The target is a RusA family crossover junction endodeoxyribonuclease from Coriobacteriia.

Target sequence: MIEFFEPMVPPTVTHNALEIHRYGKASRIGKSAELVEAEAAWRARLAPHAPETPLRGPVRLEMRICWPTGGKHPQGAPHASKPDADNVEKTVFDVMAKLGYFEDDSRIALHTTAKLWSDPAGIYVRMEEIPANA

Starting minibinder sequence: MTLKQIASKILVIKHRNQIGGSISFSKEDDEEFDRLLKELVEKYEKEGKKFSKTIKEYAEAVYRLMMVRNGYSKEELKEMRKIFGLN

Computed backbone of the complex, before any changes:
């Protein structure tokens, strides 16, 4: 079972931040500089918690992404602004897979993602393998 | 445990016990919080030289959690801020 909280101000940039990159006469779609920086920020906070070997079975994942309240939001209030929850979780899941939490994000059989205004800001993760015969 | 590991365990307790904007700890989690906080303070004071920016970020997060948790006086929070070397 993996459970942690890492303080950070979560990046708002996600995979929908793509750019057209020119390579001579050709054009390619690639990651923006902001997306590269956002992934690096997630990697720095997630890397210390990666298991020695990827979780093999189906996993259950609970995730809470907390932005600073700024003195204007109640603690724990739902964060109903960009980024979209599916976009930010996609970014985080991709980083986790690259860090070796699991072989592929297809192994995430059950998950919740909450976006919150909550101090301290950061990311909460709880992840565990789902027993085959519960 | 490292300072980061102790701080992370403290911060996890918040999420086990938070319902909306309210934090209500079980007896077991209150005791664990107090034990881990004492351990963090002792280790912080013992190692109390120049801390990296990253170490101070974890200390700031724990301090922020103490501010939102009931049961700390202004004086206790001020003393904790001194111990953690926060401005």
């Amino acid at each position: 079972m993996i459970e942690f909280f890492e303080p950070m101000v979560p990046p708002t940039v996600t995979h929908n931040a793509l750019e057209i990159h020119r390579y001579g006469k050709a054009s390619r779609i690639g990651k923006s500089a902001e997306l590269v920086e956002a992934e690096a920020a997630w990697r720095a906070r997630l890397a210390p918690h990666a298991p020695e070997t990827p979780l093999r079975g189906p996993v259950r994942l609970e995730m809470r992404i907390c932005w600073p309240t700024g003195g204007k939001h109640p603690q724990g209030a739902p964060h109903a602004s960009k980024p979209d929850a599916d976009n930010v979780e996609k970014t985080v899941f991709d980083v986790m897979a690259k860090l070796g939490y699991f072989e592929d994000d297809s192994r995430i059989a059950l998950h919740t993602t909450a976006k919150l205004w909550s101090d301290p800001a950061g990311i909460y993760v709880r992840m565990e393998e789902i027993p085959a015969n519960a | 445990m490292t300072l980061k590991q102790i701080a992370s365990k403290i911060l996890v307790i918040k999420h086990r016990n938070q319902i909306g904007g309210s934090i209500s700890f079980s007896k077991e989690d209150d005791e664990e919080f107090d034990r881990l906080l004492k351990e963090l303070v002792e280790k912080y004071e013992k190692e109390g030289k120049k801390f990296s920016k990253t170490i101070k970020e974890y200390a700031e997060a724990v301090y922020r959690l103490m501010m939102v948790r009931n049961g700390y006086s202004k004086e206790e929070l001020k003393e904790m801020r001194k111990i953690f070397g926060l401005n």

All structures and binding changes here are computed from modelled interfaces, not measured.

## Trial 1

Gly20Leu/Thr54Tyr/Ala61Arg/Arg64Lys ranks lower than the starting design, which remains the incumbent. On binder helix 3, Ala61 originally sits against target Pro7 and Pro120. Arg61 keeps Pro120, reaches Gln75 and hydrogen-bonds to the Asp119 backbone, while the new Tyr54 lies on both prolines. Neither Leu20 nor Lys64 holds a contact.

The binder shifts, losing its Glu57 salt bridge to target Arg45 and its Lys14 hydrogen bond to target Ser118. Extra bulk near the prolines may displace it, though no single swap can be blamed.

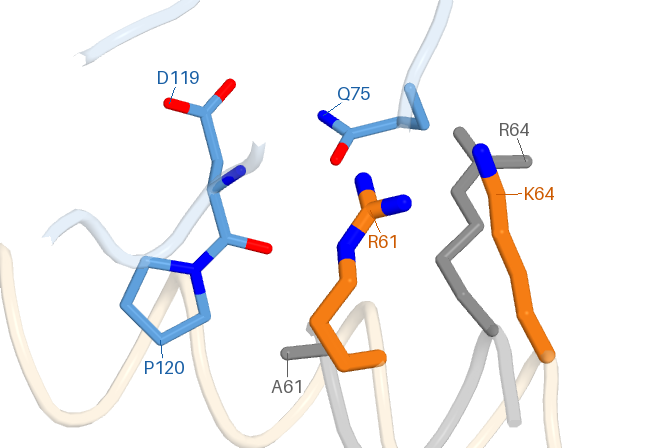
Ala61Arg/Arg64Lys near target Gln75, Asp119 and Pro120, with the old binder laid onto the new pose, old side chains gray, new ones orange and target residues blue. In every panel, a dashed line is a polar contact in that particular model; only those that persist from model to model count as bonds in the text.

## Trial 2

Glu57Lys leaves predicted affinity about the same, and the incumbent stays. Reversing this helix 3 charge removes the salt bridge to target Arg45. The pose shifts, and binder Lys4 and Leu11 gain contact with target Pro7 and Pro120 respectively, while hydrogen bonds to target Ser118 and Glu6 disappear. Either the salt bridge is worth little or the new packing offsets the losses.

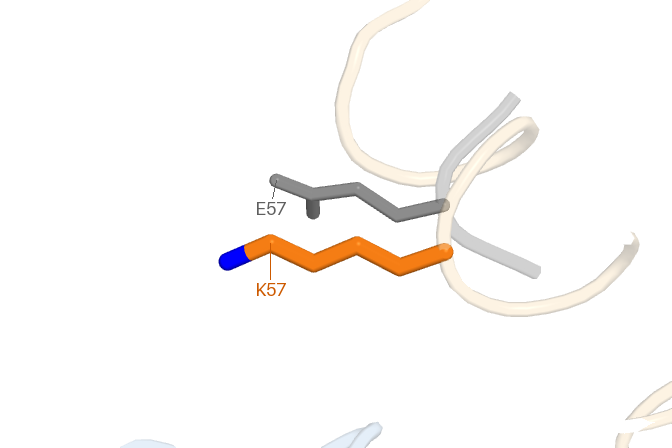
Glu57Lys with the old binder laid onto the new pose and no target residue near enough to draw.

## Trial 3

Ser8Asn/His15Gln gives a predicted gain and becomes the incumbent. Both positions lie on binder helix 1. Asn8 keeps serine's hydrogen bond to the backbone of target Phe5 and adds packing against Phe4. Gln15 preserves histidine's contacts with target Phe5 and Tyr124 and its backbone hydrogen bond to target Arg64, but trades packing on that arginine for a side-chain hydrogen bond.

Neutral amides plausibly suit these strands, where aromatic rings lie beside exposed polar groups. The swaps arrive together, so their shares of the gain are unknown.

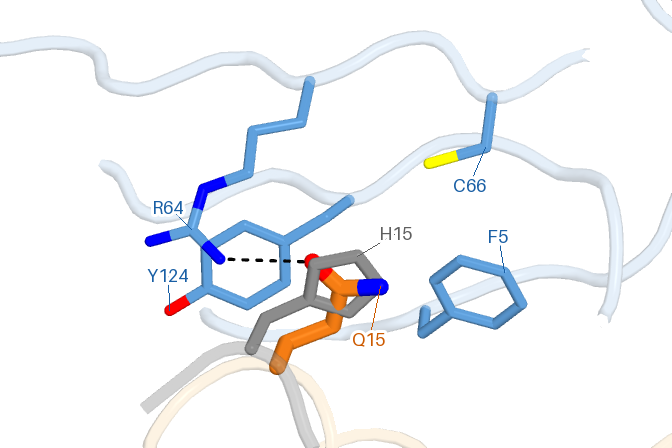
His15Gln among target Phe5, Arg64, Cys66 and Tyr124.

## Trial 4

With Gly21Met, predicted affinity increases, and the swap is carried forward. Gly21, in the binder loop after helix 1, only grazes target Gln75 and Gly76. Methionine settles against target Pro74, Gly76 and Ala77, and binder Leu11 also picks up target Pro120. The likely benefit is that a flexible, nonpolar side chain covers a patch that glycine cannot reach.

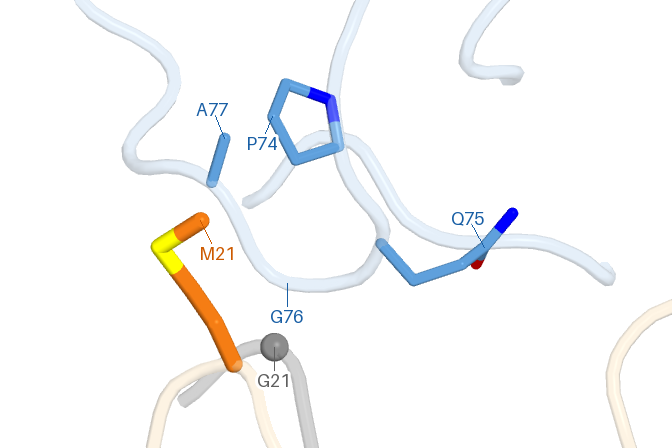
Gly21Met beside target Pro74, Gln75, Gly76 and Ala77.

## Trial 5

Asn8Phe/Gln18Thr/Met21Asp/Val68Leu produces a large predicted loss and is dropped. The binder can no longer be placed reliably, so any explanation rests on the old contacts. Phenylalanine lacks the amide with which Asn8 hydrogen-bonds to target His49 and the Phe5 backbone in the incumbent. Aspartate puts a charge where Met21 covers a largely nonpolar patch. Either could be costly, and the other swaps may contribute.

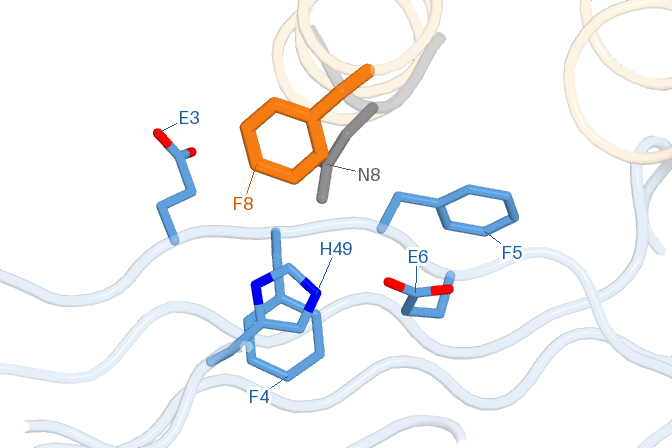
Asn8Phe with target Glu3, Phe4, Phe5, Glu6 and His49.

## Trial 6

Met80Ile ranks about level with the incumbent and is not kept. Neither side chain at this helix 4 position makes lasting contact with the target. Binder Leu11 loses target Pro120 at no evident cost, a reason not to read much into that contact alone.

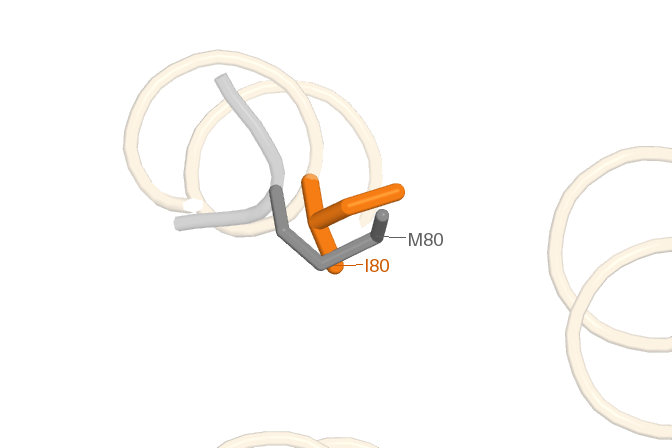
Met80Ile, with no target residue close enough to show.

## Trial 7

Predicted affinity decreases sharply with Gln15Arg, so glutamine stays. Arginine retains the packing on target Phe5 and Tyr124, adds Cys66, and hydrogen-bonds to Ser118 and the Pro120 backbone. However, the side-chain hydrogen bond to target Arg64 is gone, and binder Lys14 loses its own bond to Ser118.

Glutamine's side chain can accept a hydrogen bond from arginine, whereas another arginine offers only donors and a like charge. That mismatch probably outweighs the added contacts.

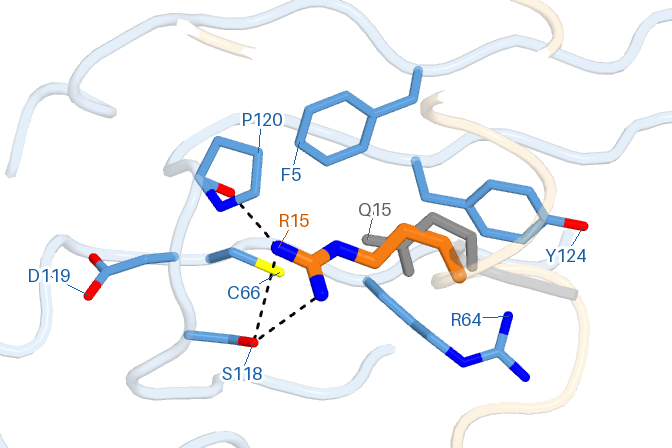
Gln15Arg amid target Phe5, Arg64, Cys66, Ser118, Asp119, Pro120 and Tyr124.

## Trial 8

Val68Trp ranks lower, leaving the incumbent in place. Valine on binder helix 3 rests against target Gln75, and tryptophan finds only the same partner. The large ring may be awkward beside this polar loop residue, but the contacts do not clearly explain the loss.

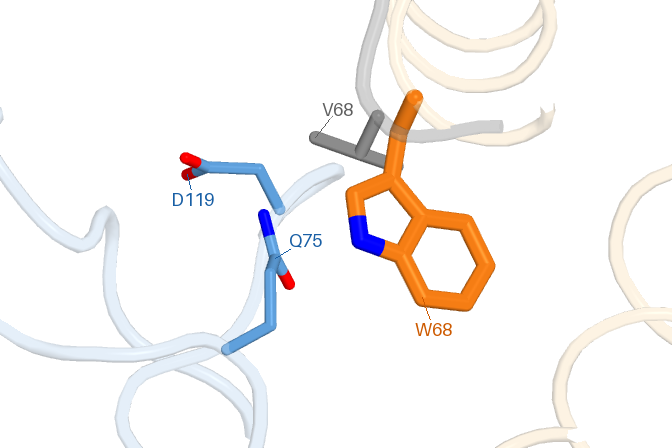
Val68Trp near target Gln75 and Asp119.

## Trial 9

Val12Tyr brings a predicted loss and is set aside. Val12, on binder helix 1, lies against target Glu3 and Phe4. Tyrosine keeps both and extends to Phe5 and Tyr124, so the contacts alone would suggest an improvement. Perhaps a compact side chain lets the helix sit more comfortably on the target's strands.

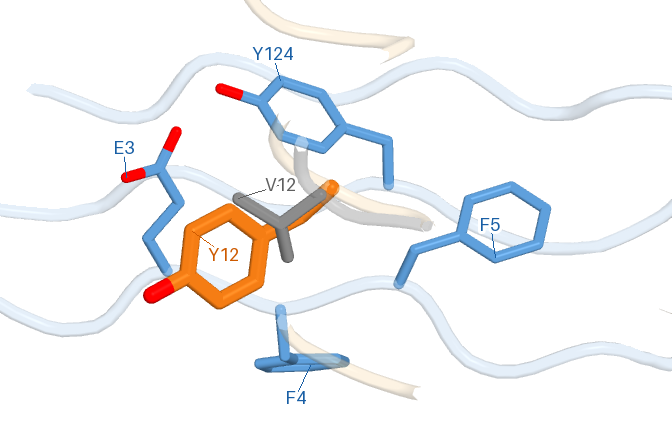
Val12Tyr against target Glu3, Phe4, Phe5 and Tyr124.

## Trial 10

For Gln18Ser/Ile55Glu, predicted affinity decreases, and neither swap is kept. In the binder loop, Gln18 brushes target Arg64, Gln75, Gly76 and Ser118, while the shorter serine stays near only Arg64. Position 55 on helix 3 is off the interface in both designs. Glutamate there might disturb the binder's own packing, but the effects cannot be separated.

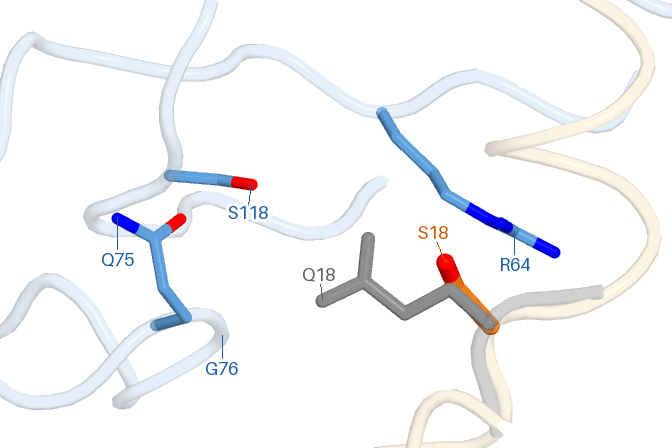
Gln18Ser with target Arg64, Gln75, Gly76 and Ser118.

## Trial 11

Gln15His/Met21Gly, which restores the starting residues at both positions, ranks lower and is discarded. His15 keeps the contacts with target Phe5 and Tyr124, and here even makes the side-chain hydrogen bond to target Arg64. Gly21 gives up the packing on target Pro74, Gly76 and Ala77. Since Gly21Met helps on its own in trial 4, losing methionine is the likelier cause.

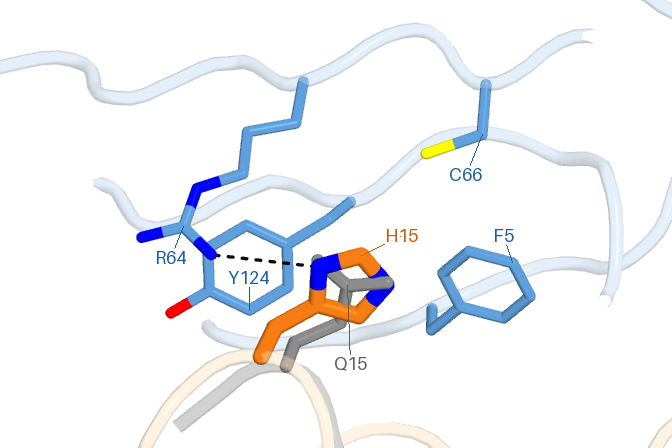
Gln15His beside target Phe5, Arg64, Cys66 and Tyr124.

## Trial 12

Val12Asp/Lys14His/Glu57Ile/Tyr58His ranks far lower, and the incumbent stands. No dependable binding pose emerges. In the incumbent, Val12 touches target Glu3, Lys14 hydrogen-bonds to Ser118, Glu57 pairs with Arg45, and Tyr58 lies over Glu6 and Pro7 while hydrogen-bonding to Glu6 and Arg45.

Aspartate beside target Glu3 could be repelled, and the shorter histidines may fall short of the old partners. With both contacting helices altered, the cause remains uncertain.

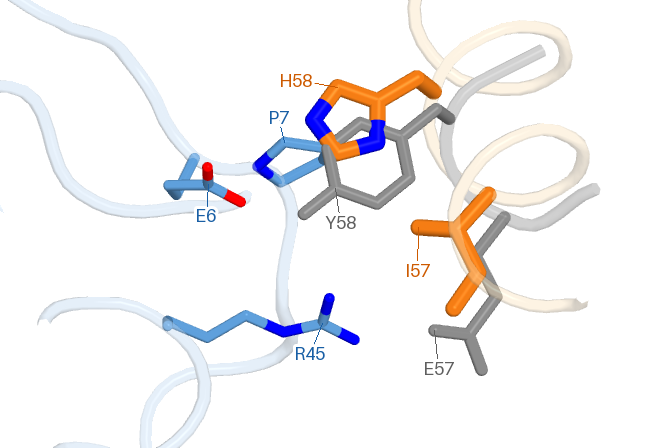
Tyr58His/Glu57Ile with target Glu6, Pro7 and Arg45.

## Trial 13

Leu11Ile/Glu57Lys/Tyr58Trp/Ala61Trp gives a large predicted loss and is not adopted. Binder Ile11 keeps target Phe5 and Pro120 but loses Pro7. Trp58 keeps Pro7 but forfeits tyrosine's hydrogen bonds, Trp61 exchanges Pro7 for target Asp119, and Lys57 has no partner. Elsewhere, binder Gln15 loses its side-chain bond to target Arg64, and Asn8 and Val68 lose their packing.

Glu57Lys alone is about neutral in trial 2, which points toward the other swaps or the combination. Bulky rings around the target prolines may keep the binder from seating closely.

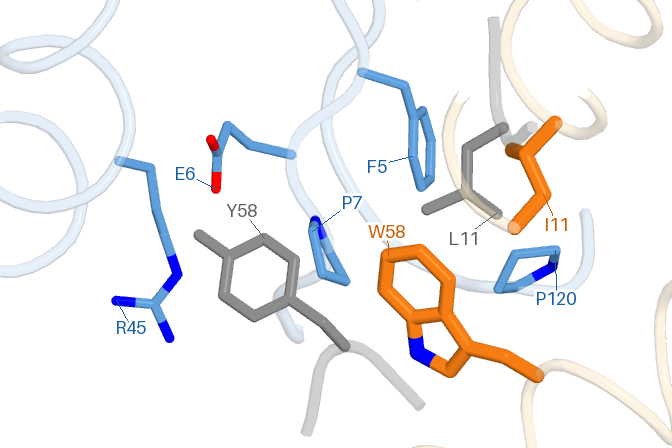
Leu11Ile/Tyr58Trp near target Phe5, Glu6, Pro7, Arg45 and Pro120.

## Trial 14

Ile10Leu/Ser22Thr/Asp34Lys/Arg64Gln ranks higher, and all four swaps enter the incumbent. The binder's own Arg64, on helix 3, only skims target Pro120, whereas Gln64 packs against it. A shorter, uncharged side chain may fit the proline ring better. Positions 10, 22 and 34 have no stable target contact before or after, but they could affect the binder's shape or charge distribution, so Gln64 cannot take sole credit.

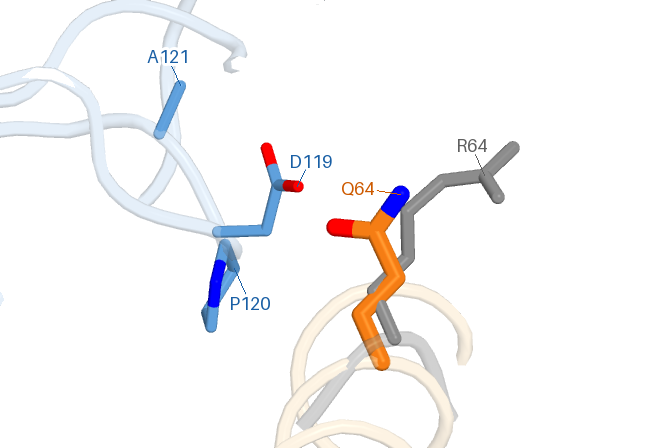
Binder Arg64Gln next to target Asp119, Pro120 and Ala121.

## Trial 15

With Gln15Phe/Met21Gly/Met67Glu/Val68Leu, predicted affinity decreases steeply, and the incumbent holds. Binder Phe15 contacts target Phe5, Arg64, Cys66 and Tyr124 but cannot make glutamine's side-chain hydrogen bond. Gly21 again uncovers the patch around target Pro74. Leu68 adds target Asp119 to its Gln75 contact, and Glu67 stays off the interface. Removing methionine probably explains part of the loss, and the missing bond at position 15 may add to it.

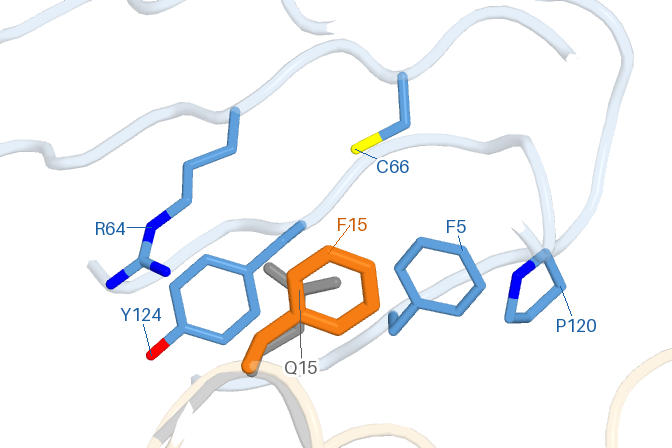
Gln15Phe among target Phe5, Arg64, Cys66, Pro120 and Tyr124.

## Trial 16

Leu3Lys/Tyr44Phe makes no appreciable difference to predicted affinity and is not carried forward. These positions, on binder helices 1 and 2, do not engage the target in either form, which fits the flat result.

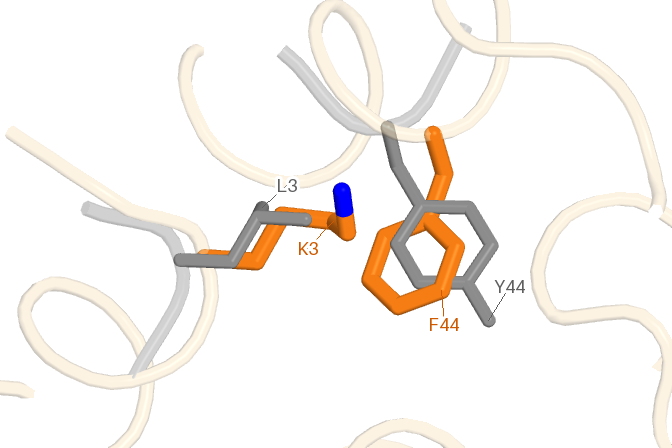
Leu3Lys/Tyr44Phe, with no target residue within drawing range.

## Trial 17

Tyr44Phe alone ranks about the same as the incumbent, which is retained. Removing the hydroxyl leaves this helix 2 residue off the interface, and a new contact between binder Val68 and target Asp119 brings no evident benefit. Together with trial 16, this suggests that Leu3Lys is also roughly neutral.

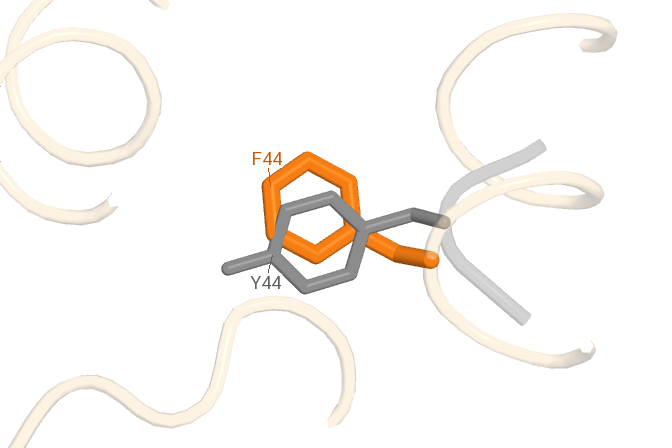
Tyr44Phe, with no target residue near enough to appear.

## The final design

The best design is the one from trial 14. It carries Ser8Asn/Ile10Leu/His15Gln/Gly21Met/Ser22Thr/Asp34Lys/Arg64Gln, ranks far higher than the start and has a confidently predicted interface.

Final sequence: MTLKQIANKLLVIKQRNQIGMTISFSKEDDEEFKRLLKELVEKYEKEGKKFSKTIKEYAEAVYQLMMVRNGYSKEELKEMRKIFGLN

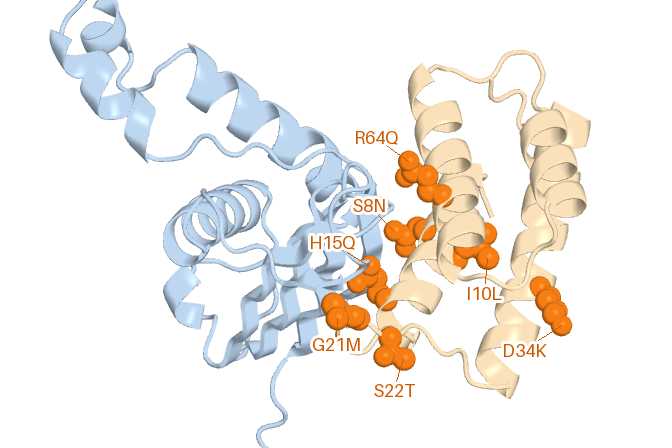
The whole final complex, with the target pale blue, the binder pale orange and side chains that differ from the start as orange spheres.

## What this target wants

The predictions favor modestly sized side chains on binder helix 1, matched to the target's strands. Asn8 bonds to the target's Phe5 backbone, Leu11 covers Phe5, Pro7 and Pro120, and compact Val12 meets Glu3 and Phe4. Position 15 appears to suit a neutral hydrogen-bond acceptor facing target Arg64, such as glutamine. Binder Lys14 bonds to target Ser118 and the Asp119 backbone, and Arg16 pairs with target Glu3, though neither is tested alone.

The clearest single predicted gain is methionine at binder loop position 21, giving nonpolar cover to target Pro74, Gly76 and Ala77. On helix 3, the favored design has Tyr58 on target Glu6 and Pro7, small Ala61 against Pro7 and Pro120, Gln64 on Pro120 and Val68 on Gln75. The salt bridge from binder Glu57 seems dispensable.

The predictions argue against arginine at binder position 15, tyrosine at 12, tryptophan at 68 and glycine at 21. Less certainly, since the evidence comes from combined swaps, they disfavor bulky residues at 8 and 61, acids at 12 and 21, and replacing Tyr58. Added size pays at the uncovered loop patch, while enlarging a residue that is already well packed tends to lower predicted affinity, even when it touches more of the target.